Interviewer: The target is a DUF306 domain-containing protein from Cereibacter changlensis, possibly just one domain of it: MTGMPYPKSVSVIRGEERLTGCGGDPLSLLQGDWQVTRLEGMPSSGLTLEVAGDRLAGRSACNRYTTALTLTGETLTVAAPAATRMACPAAAMQTEAAFSALLGRVSGFDLGSDGALLLLGEGKELLRATR

The starting binder is a nanobody, numbered sequentially along its chain: QVQLVESGGGVVQTGDSLMLSCTVSGHIPSTALMGWFRQTPRKQREFVAAIYRDDGFTIYGNSVKGRFTVSRDNAKNMVYLRMNSLKPEDTAVYFCAVRQGDFFSGFYSGKLVYWGQGTQVTVSS

Predicted starting complex, target first:
């Protein structure tokens, strides 16, 4: 196993005033491999969010995708993704389409008390993921 | 054992183009992700670009998208980085890297990543 080529940032967990830590890049809270568990309130599978730096990549059902994350103040923007275009079973294609459309609606994020990632937009939770 | 050797670095001027090459020796799986990172003395190692060995899907860092192109030649076990419209802020040591498997964030976690020794690129104003 090779060692880590990139030092990890110290994270600050929002909403917990008694938590202490060094300040850092807010995108550091998003870093890692996330499994999407809910998409607009519905259980989901086959979707991942793999964040490294300001890049987001992963699996969108049977396809690979990549896009950019931009954080300005507290506003998170997800750029339109580039993706492979393999034909998938119909249910997987529907999930992929919903996920891709959802990414364009994201405007923020939060971390739940259980450590889940919430992508927020239009005043609601759009997506929930765990790692 | 996998070994990576970069070449093509040098000193160029702002606006110039340069092509880096990486020779990959040893066995890597078809699902491997091959890519480029760069490092300056005062900054953490920054992701530049990557390409999947099997289907050629590419991923670019935001600072280089539109200017840099990653490509590969699987028959020769080579990975390339064409760098156009170079700026002084592109000055860095460029490292070739290979990740066994297709998890993008694995480069940052260190999971089964092989690194080259690096090649210096210097862009003068």

Where do they meet?

Designer: Mostly on target strands bearing Asp33, Glu50, Ala52, Arg55, Arg64 and Thr66. The binder's CDR2 loop sits around Arg64, its CDR3 reaches across Asp33, Glu50 and Ala52, and its framework meets Arg55. All structures and outcomes here are computed, with no experimental check.

Interviewer: How does F57Y+F103L do?

Designer: Binder Phe57, in CDR2, rests against target Arg64, Tyr65, Thr66, Ala82, Ala83 and Thr84, while Phe103, in CDR3, lies on target Asp33 and Glu50. The calculation strongly disfavors the pair. No reliable pose emerges, and this design alone cannot separate the mutations.

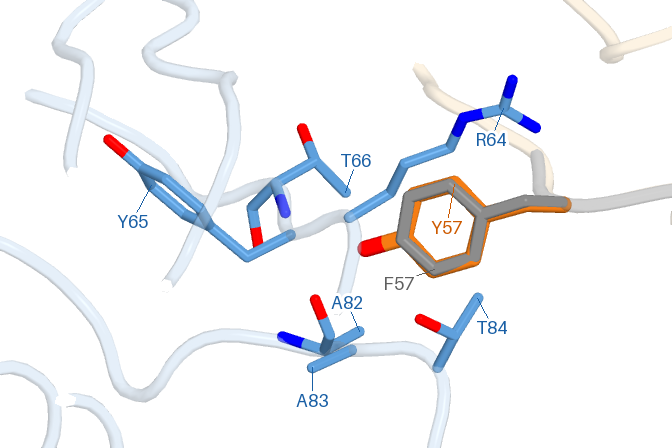
F57Y laid onto the earlier pose, with the old side chain gray, the new one orange, and target residues, including Arg64, Thr66 and Thr84, blue. The close-ups each come from a single predicted structure, whose polar contacts are dashed; the text follows the consensus of the predictions, so the two can differ.

Interviewer: What about D54Q?

Designer: The binder's Asp54, in CDR2, forms a salt bridge with target Arg64. With glutamine there, the design is less likely to bind, by the model. The pose shifts, and Gln54 only grazes target Arg59 and Arg64. A neutral amide probably cannot replace the charge pairing.

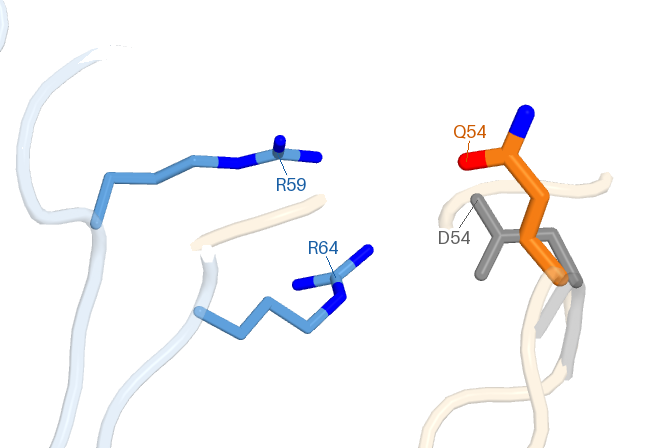
D54Q near target Arg59 and Arg64, with the old binder laid onto the new pose.

Interviewer: And F57Y alone?

Designer: This adds just a hydroxyl to the ring lying between target Arg64 and Thr84. It is heavily disfavored by the calculation, which cannot place the binder with confidence. The hydroxyl may lack room or a hydrogen-bond partner.

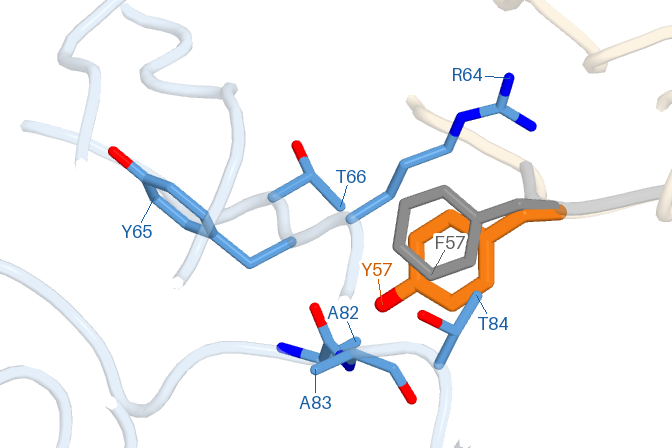
F57Y laid onto the earlier pose, beside target Arg64 to Thr66 and Ala82 to Thr84.

Interviewer: What happens with F57W+G110D?

Designer: Phe57 covers that same patch, and CDR3's Gly110 just brushes target Gly3. The model finds this design far less likely to bind and gives no dependable pose. Tryptophan may be too bulky, though the added charge could also matter.

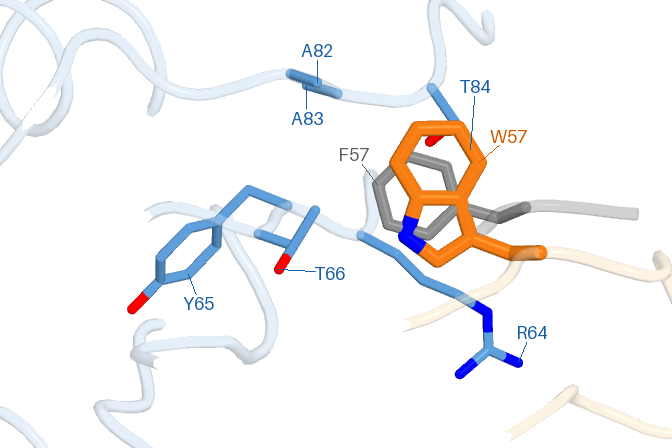
F57W with target Arg64 to Thr66 and Ala82 to Thr84.

Interviewer: What does Y108V do?

Designer: Tyr108, in CDR3, leans on target Ala52. The calculation favors valine, so this becomes the running best. Val108 keeps that contact as the pose shifts, and framework Phe47 leaves target Arg55. A compact side chain may settle more easily against the small alanine.

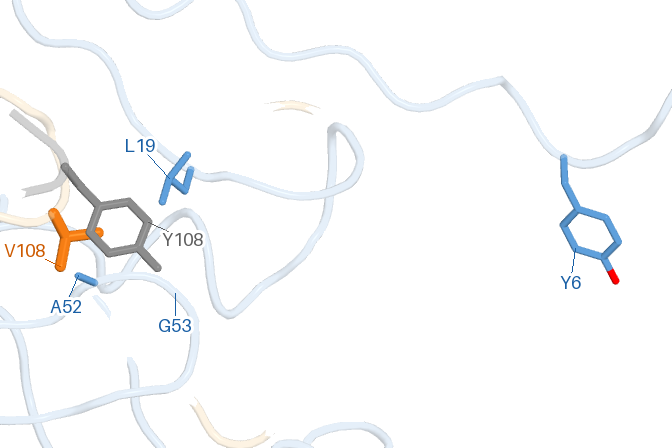
Y108V with target Tyr6, Leu19, Ala52 and Gly53.

Interviewer: With Val108 carried forward, how about Y52N+S105G?

Designer: Binder Tyr52, in CDR2, lies against target Arg64, and Ser105, in CDR3, hydrogen-bonds to target Asp33. Binding becomes much less likely, by the model, and no trustworthy pose remains. Losing the ring, the serine hydroxyl or both could be responsible.

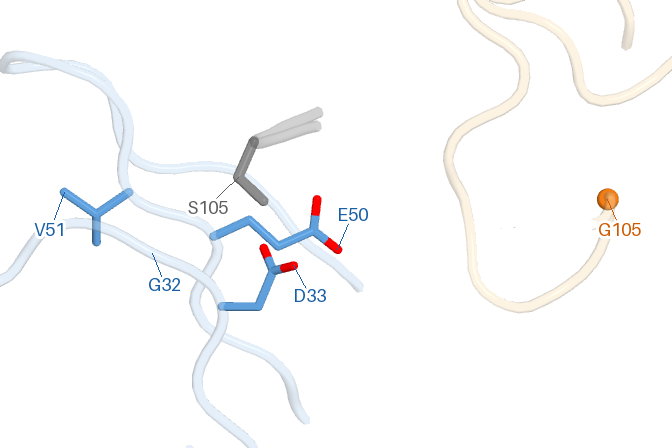
S105G laid onto the earlier pose, near target Gly32, Asp33, Glu50 and Val51.

Interviewer: And F57Y on this running best?

Designer: Phe57 still contacts target Arg64 through Thr66 and Ala82 through Thr84. Tyrosine is again strongly disfavored by the calculation. The binder finds no clear placement, so the apparent intolerance persists with Val108.

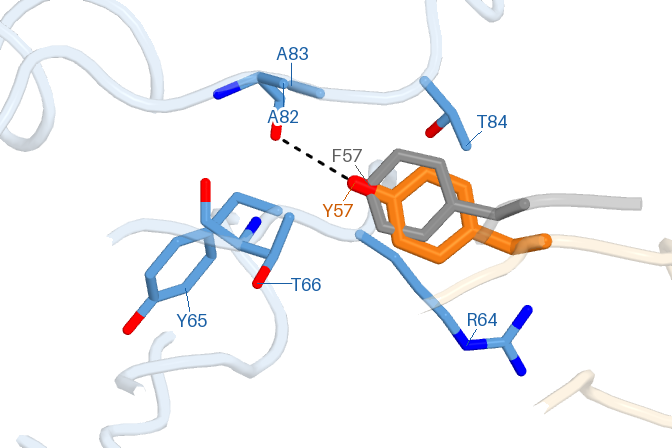
F57Y with target Arg64 to Thr66 and Ala82 to Thr84.

Interviewer: How does S105R+V108Y fare?

Designer: It replaces the serine bonded to target Asp33 and restores tyrosine where valine meets target Ala52. The calculation disfavors it. Neither new residue holds a steady contact, and in the shifted pose binder Phe104 leaves target Arg55 and Ala57. Arginine might be too long to pair with Asp33, but undoing the valine may also contribute.

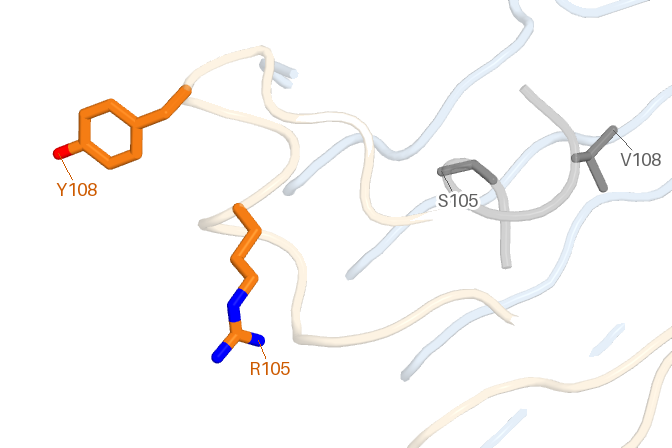
S105R+V108Y, with the old binder laid onto the new pose and no target residue close enough to draw.

Interviewer: What about D55F+S105P?

Designer: Binder Asp55, in CDR2, makes a salt bridge to target Arg64, and Ser105 bonds to target Asp33. By the model, this design is far less likely to bind. Its pose is unresolved. Phenylalanine removes a charge, while proline removes a hydroxyl and constrains the backbone, so either could be at fault.

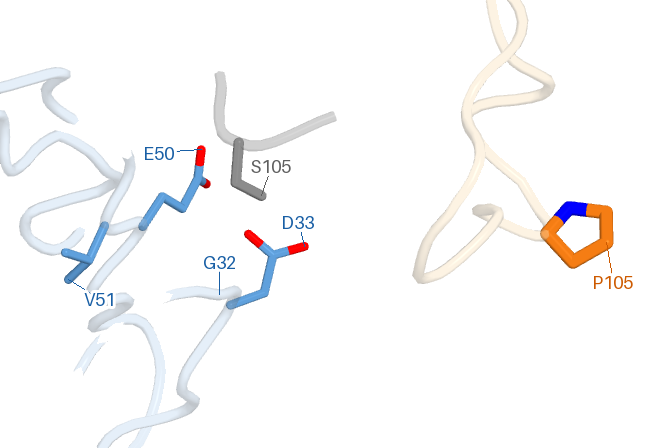
S105P laid onto the earlier pose, near target Gly32, Asp33, Glu50 and Val51.

Interviewer: And F104L?

Designer: Phe104, in CDR3, spreads over target Ala52, Arg55 and Ala57, with its backbone hydrogen-bonded to Glu50. Leucine is disfavored by the calculation. The pose moves, leaving Leu104 merely skimming target Gln35, although binder Arg99 gains a salt bridge to Glu50. The broad ring probably seats the loop in a way leucine cannot.

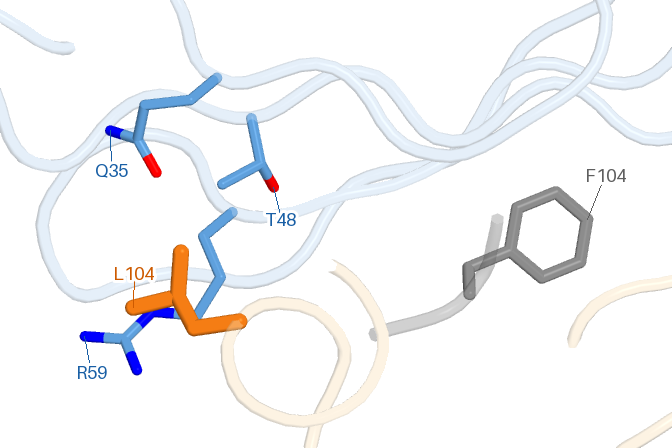
F104L near target Gln35, Thr48 and Arg59, with the old binder laid onto the new pose.

Interviewer: What comes of I59T?

Designer: Ile59, in CDR2, touches target Arg55 and Thr66. The model rates threonine less likely to bind. In a shifted pose, Thr59 stays against Thr66 and hydrogen-bonds to it, but loses Arg55. Nonpolar reach seems worth more here than the new bond.

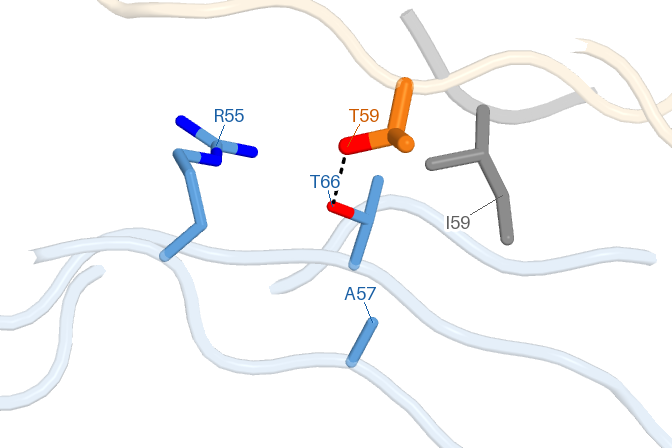
I59T with target Arg55, Ala57 and Thr66.

Interviewer: How about F57L+F103G?

Designer: Phe57 occupies its patch between target Arg64 and Thr84, while Phe103 now makes only glancing contact with target Glu50. This design is strongly favored by the calculation and becomes the running best. Leu57 keeps Arg64, Tyr65, Thr66 and Thr84, and Gly103 scarcely meets the target. Binder Asp55 gains contact with Thr84, and Phe104's backbone bonds to target Asp33, while Ser105 loses its bond there. Leucine may fit more comfortably and glycine may let CDR3 resettle, but neither can be credited separately.

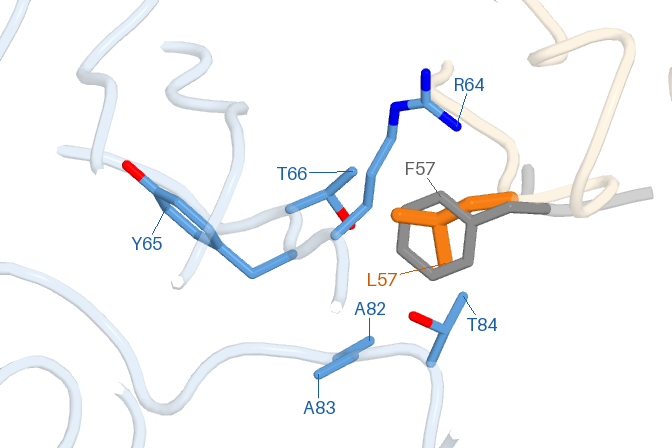
F57L with target Arg64 to Thr66 and Ala82 to Thr84.

Interviewer: Keeping both, what does Y52F do?

Designer: Binder Tyr52 rests on target Arg64 and now also hydrogen-bonds to Glu50. The calculation disfavors phenylalanine. The ring stays on Arg64, but the Glu50 bond goes, as do Leu57's contact with target Thr84 and framework Asn62's bond to target Asp54. The hydroxyl probably helps position the binder.

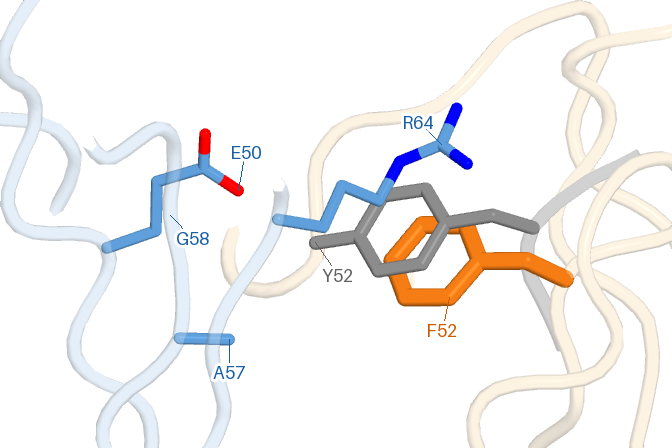
Y52F with target Glu50, Ala57, Gly58 and Arg64.

Interviewer: And R99Y?

Designer: Arg99, in CDR3, is only marginally in touch with target Asp33. Tyrosine makes binding less likely, by the model. It has no stable target contact, binder Asp102 loses its salt bridge to Arg64, and Phe104 loses its backbone bond to Asp33. Arginine may support the loop's shape indirectly.

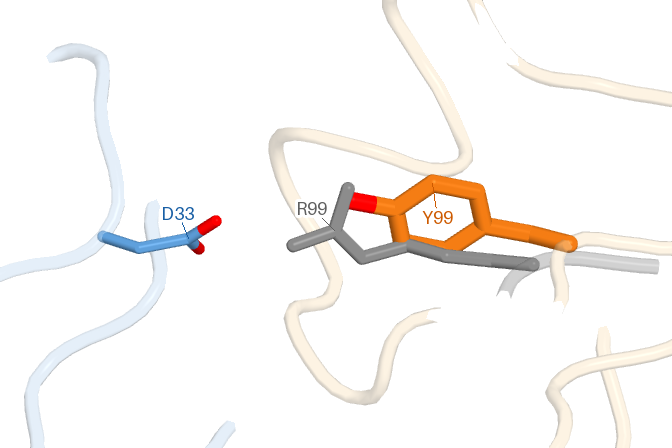
R99Y near target Asp33.

Interviewer: What happens with F104R?

Designer: Phe104's ring lies on target Glu50, Ala52, Arg55 and Ala57, and its backbone bonds to Asp33 and Glu50. Arginine is sharply disfavored by the calculation, with no credible pose. As with leucine, the flat ring is lost, and a positive charge beside Arg55 may add to the cost.

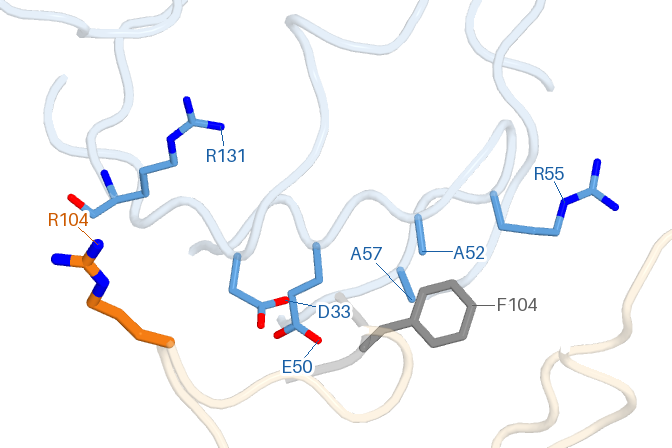
F104R laid onto the earlier pose, among target residues including Glu50, Ala52, Arg55 and Ala57.

Interviewer: How does G106S do?

Designer: Gly106, in CDR3, hydrogen-bonds to target Asp33 through its backbone. With serine, the design is more likely to bind, by the model, and takes over as the running best. Ser106 keeps that bond and adds one from its side chain, while binder Asp102 no longer sits close to the like-charged target Glu50. A small hydroxyl donor appears well suited to Asp33's carboxylate.

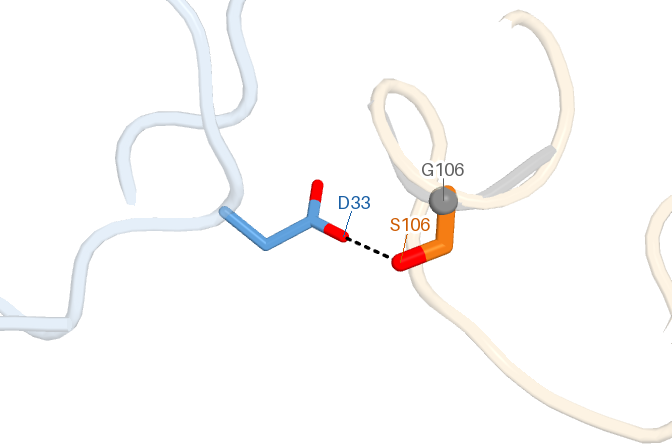
G106S with target Asp33.

Interviewer: Which design is best overall?

Designer: The one carrying F57L+F103G+G106S+Y108V. The calculation favors it greatly over the start, and its predicted interface is confident. Its sequence is: QVQLVESGGGVVQTGDSLMLSCTVSGHIPSTALMGWFRQTPRKQREFVAAIYRDDGLTIYGNSVKGRFTVSRDNAKNMVYLRMNSLKPEDTAVYFCAVRQGDGFSSFVSGKLVYWGQGTQVTVSS

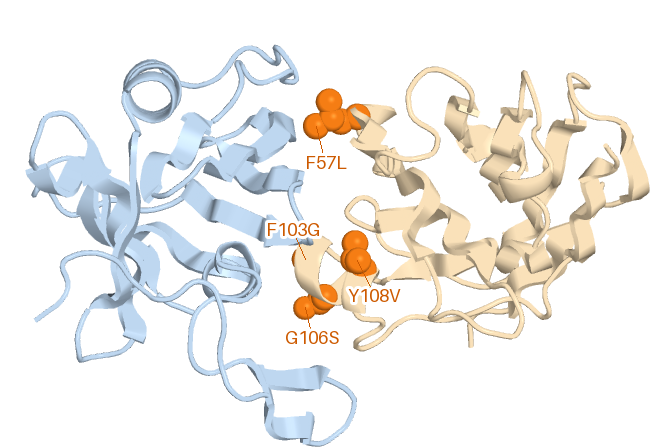
The final complex, with the target pale blue, the binder pale orange and side chains that differ from the start as orange spheres.

Interviewer: What does this target want from a binder?

Designer: The predictions favor acidic side chains around target Arg64, supplied by binder Asp54, Asp55 and Asp102, with Tyr52 alongside. They favor Phe104's ring over target Ala52, Arg55 and Ala57, and small hydrogen-bonding residues, Ser105 and Ser106, at target Asp33. Moderately sized nonpolar side chains suit binder positions 57, 59 and 108, though Leu57 is supported only together with Gly103. Framework Tyr60 and Asn62 hydrogen-bond to target Arg55, and Arg99 seems worth keeping despite its faint contact.

The predictions argue against tyrosine, and possibly tryptophan, at binder position 57, against swapping Phe104 for leucine or arginine, and against removing Asp54's charge or Tyr52's hydroxyl. Replacing Ser105 also looks risky, although it is only ever changed alongside another mutation.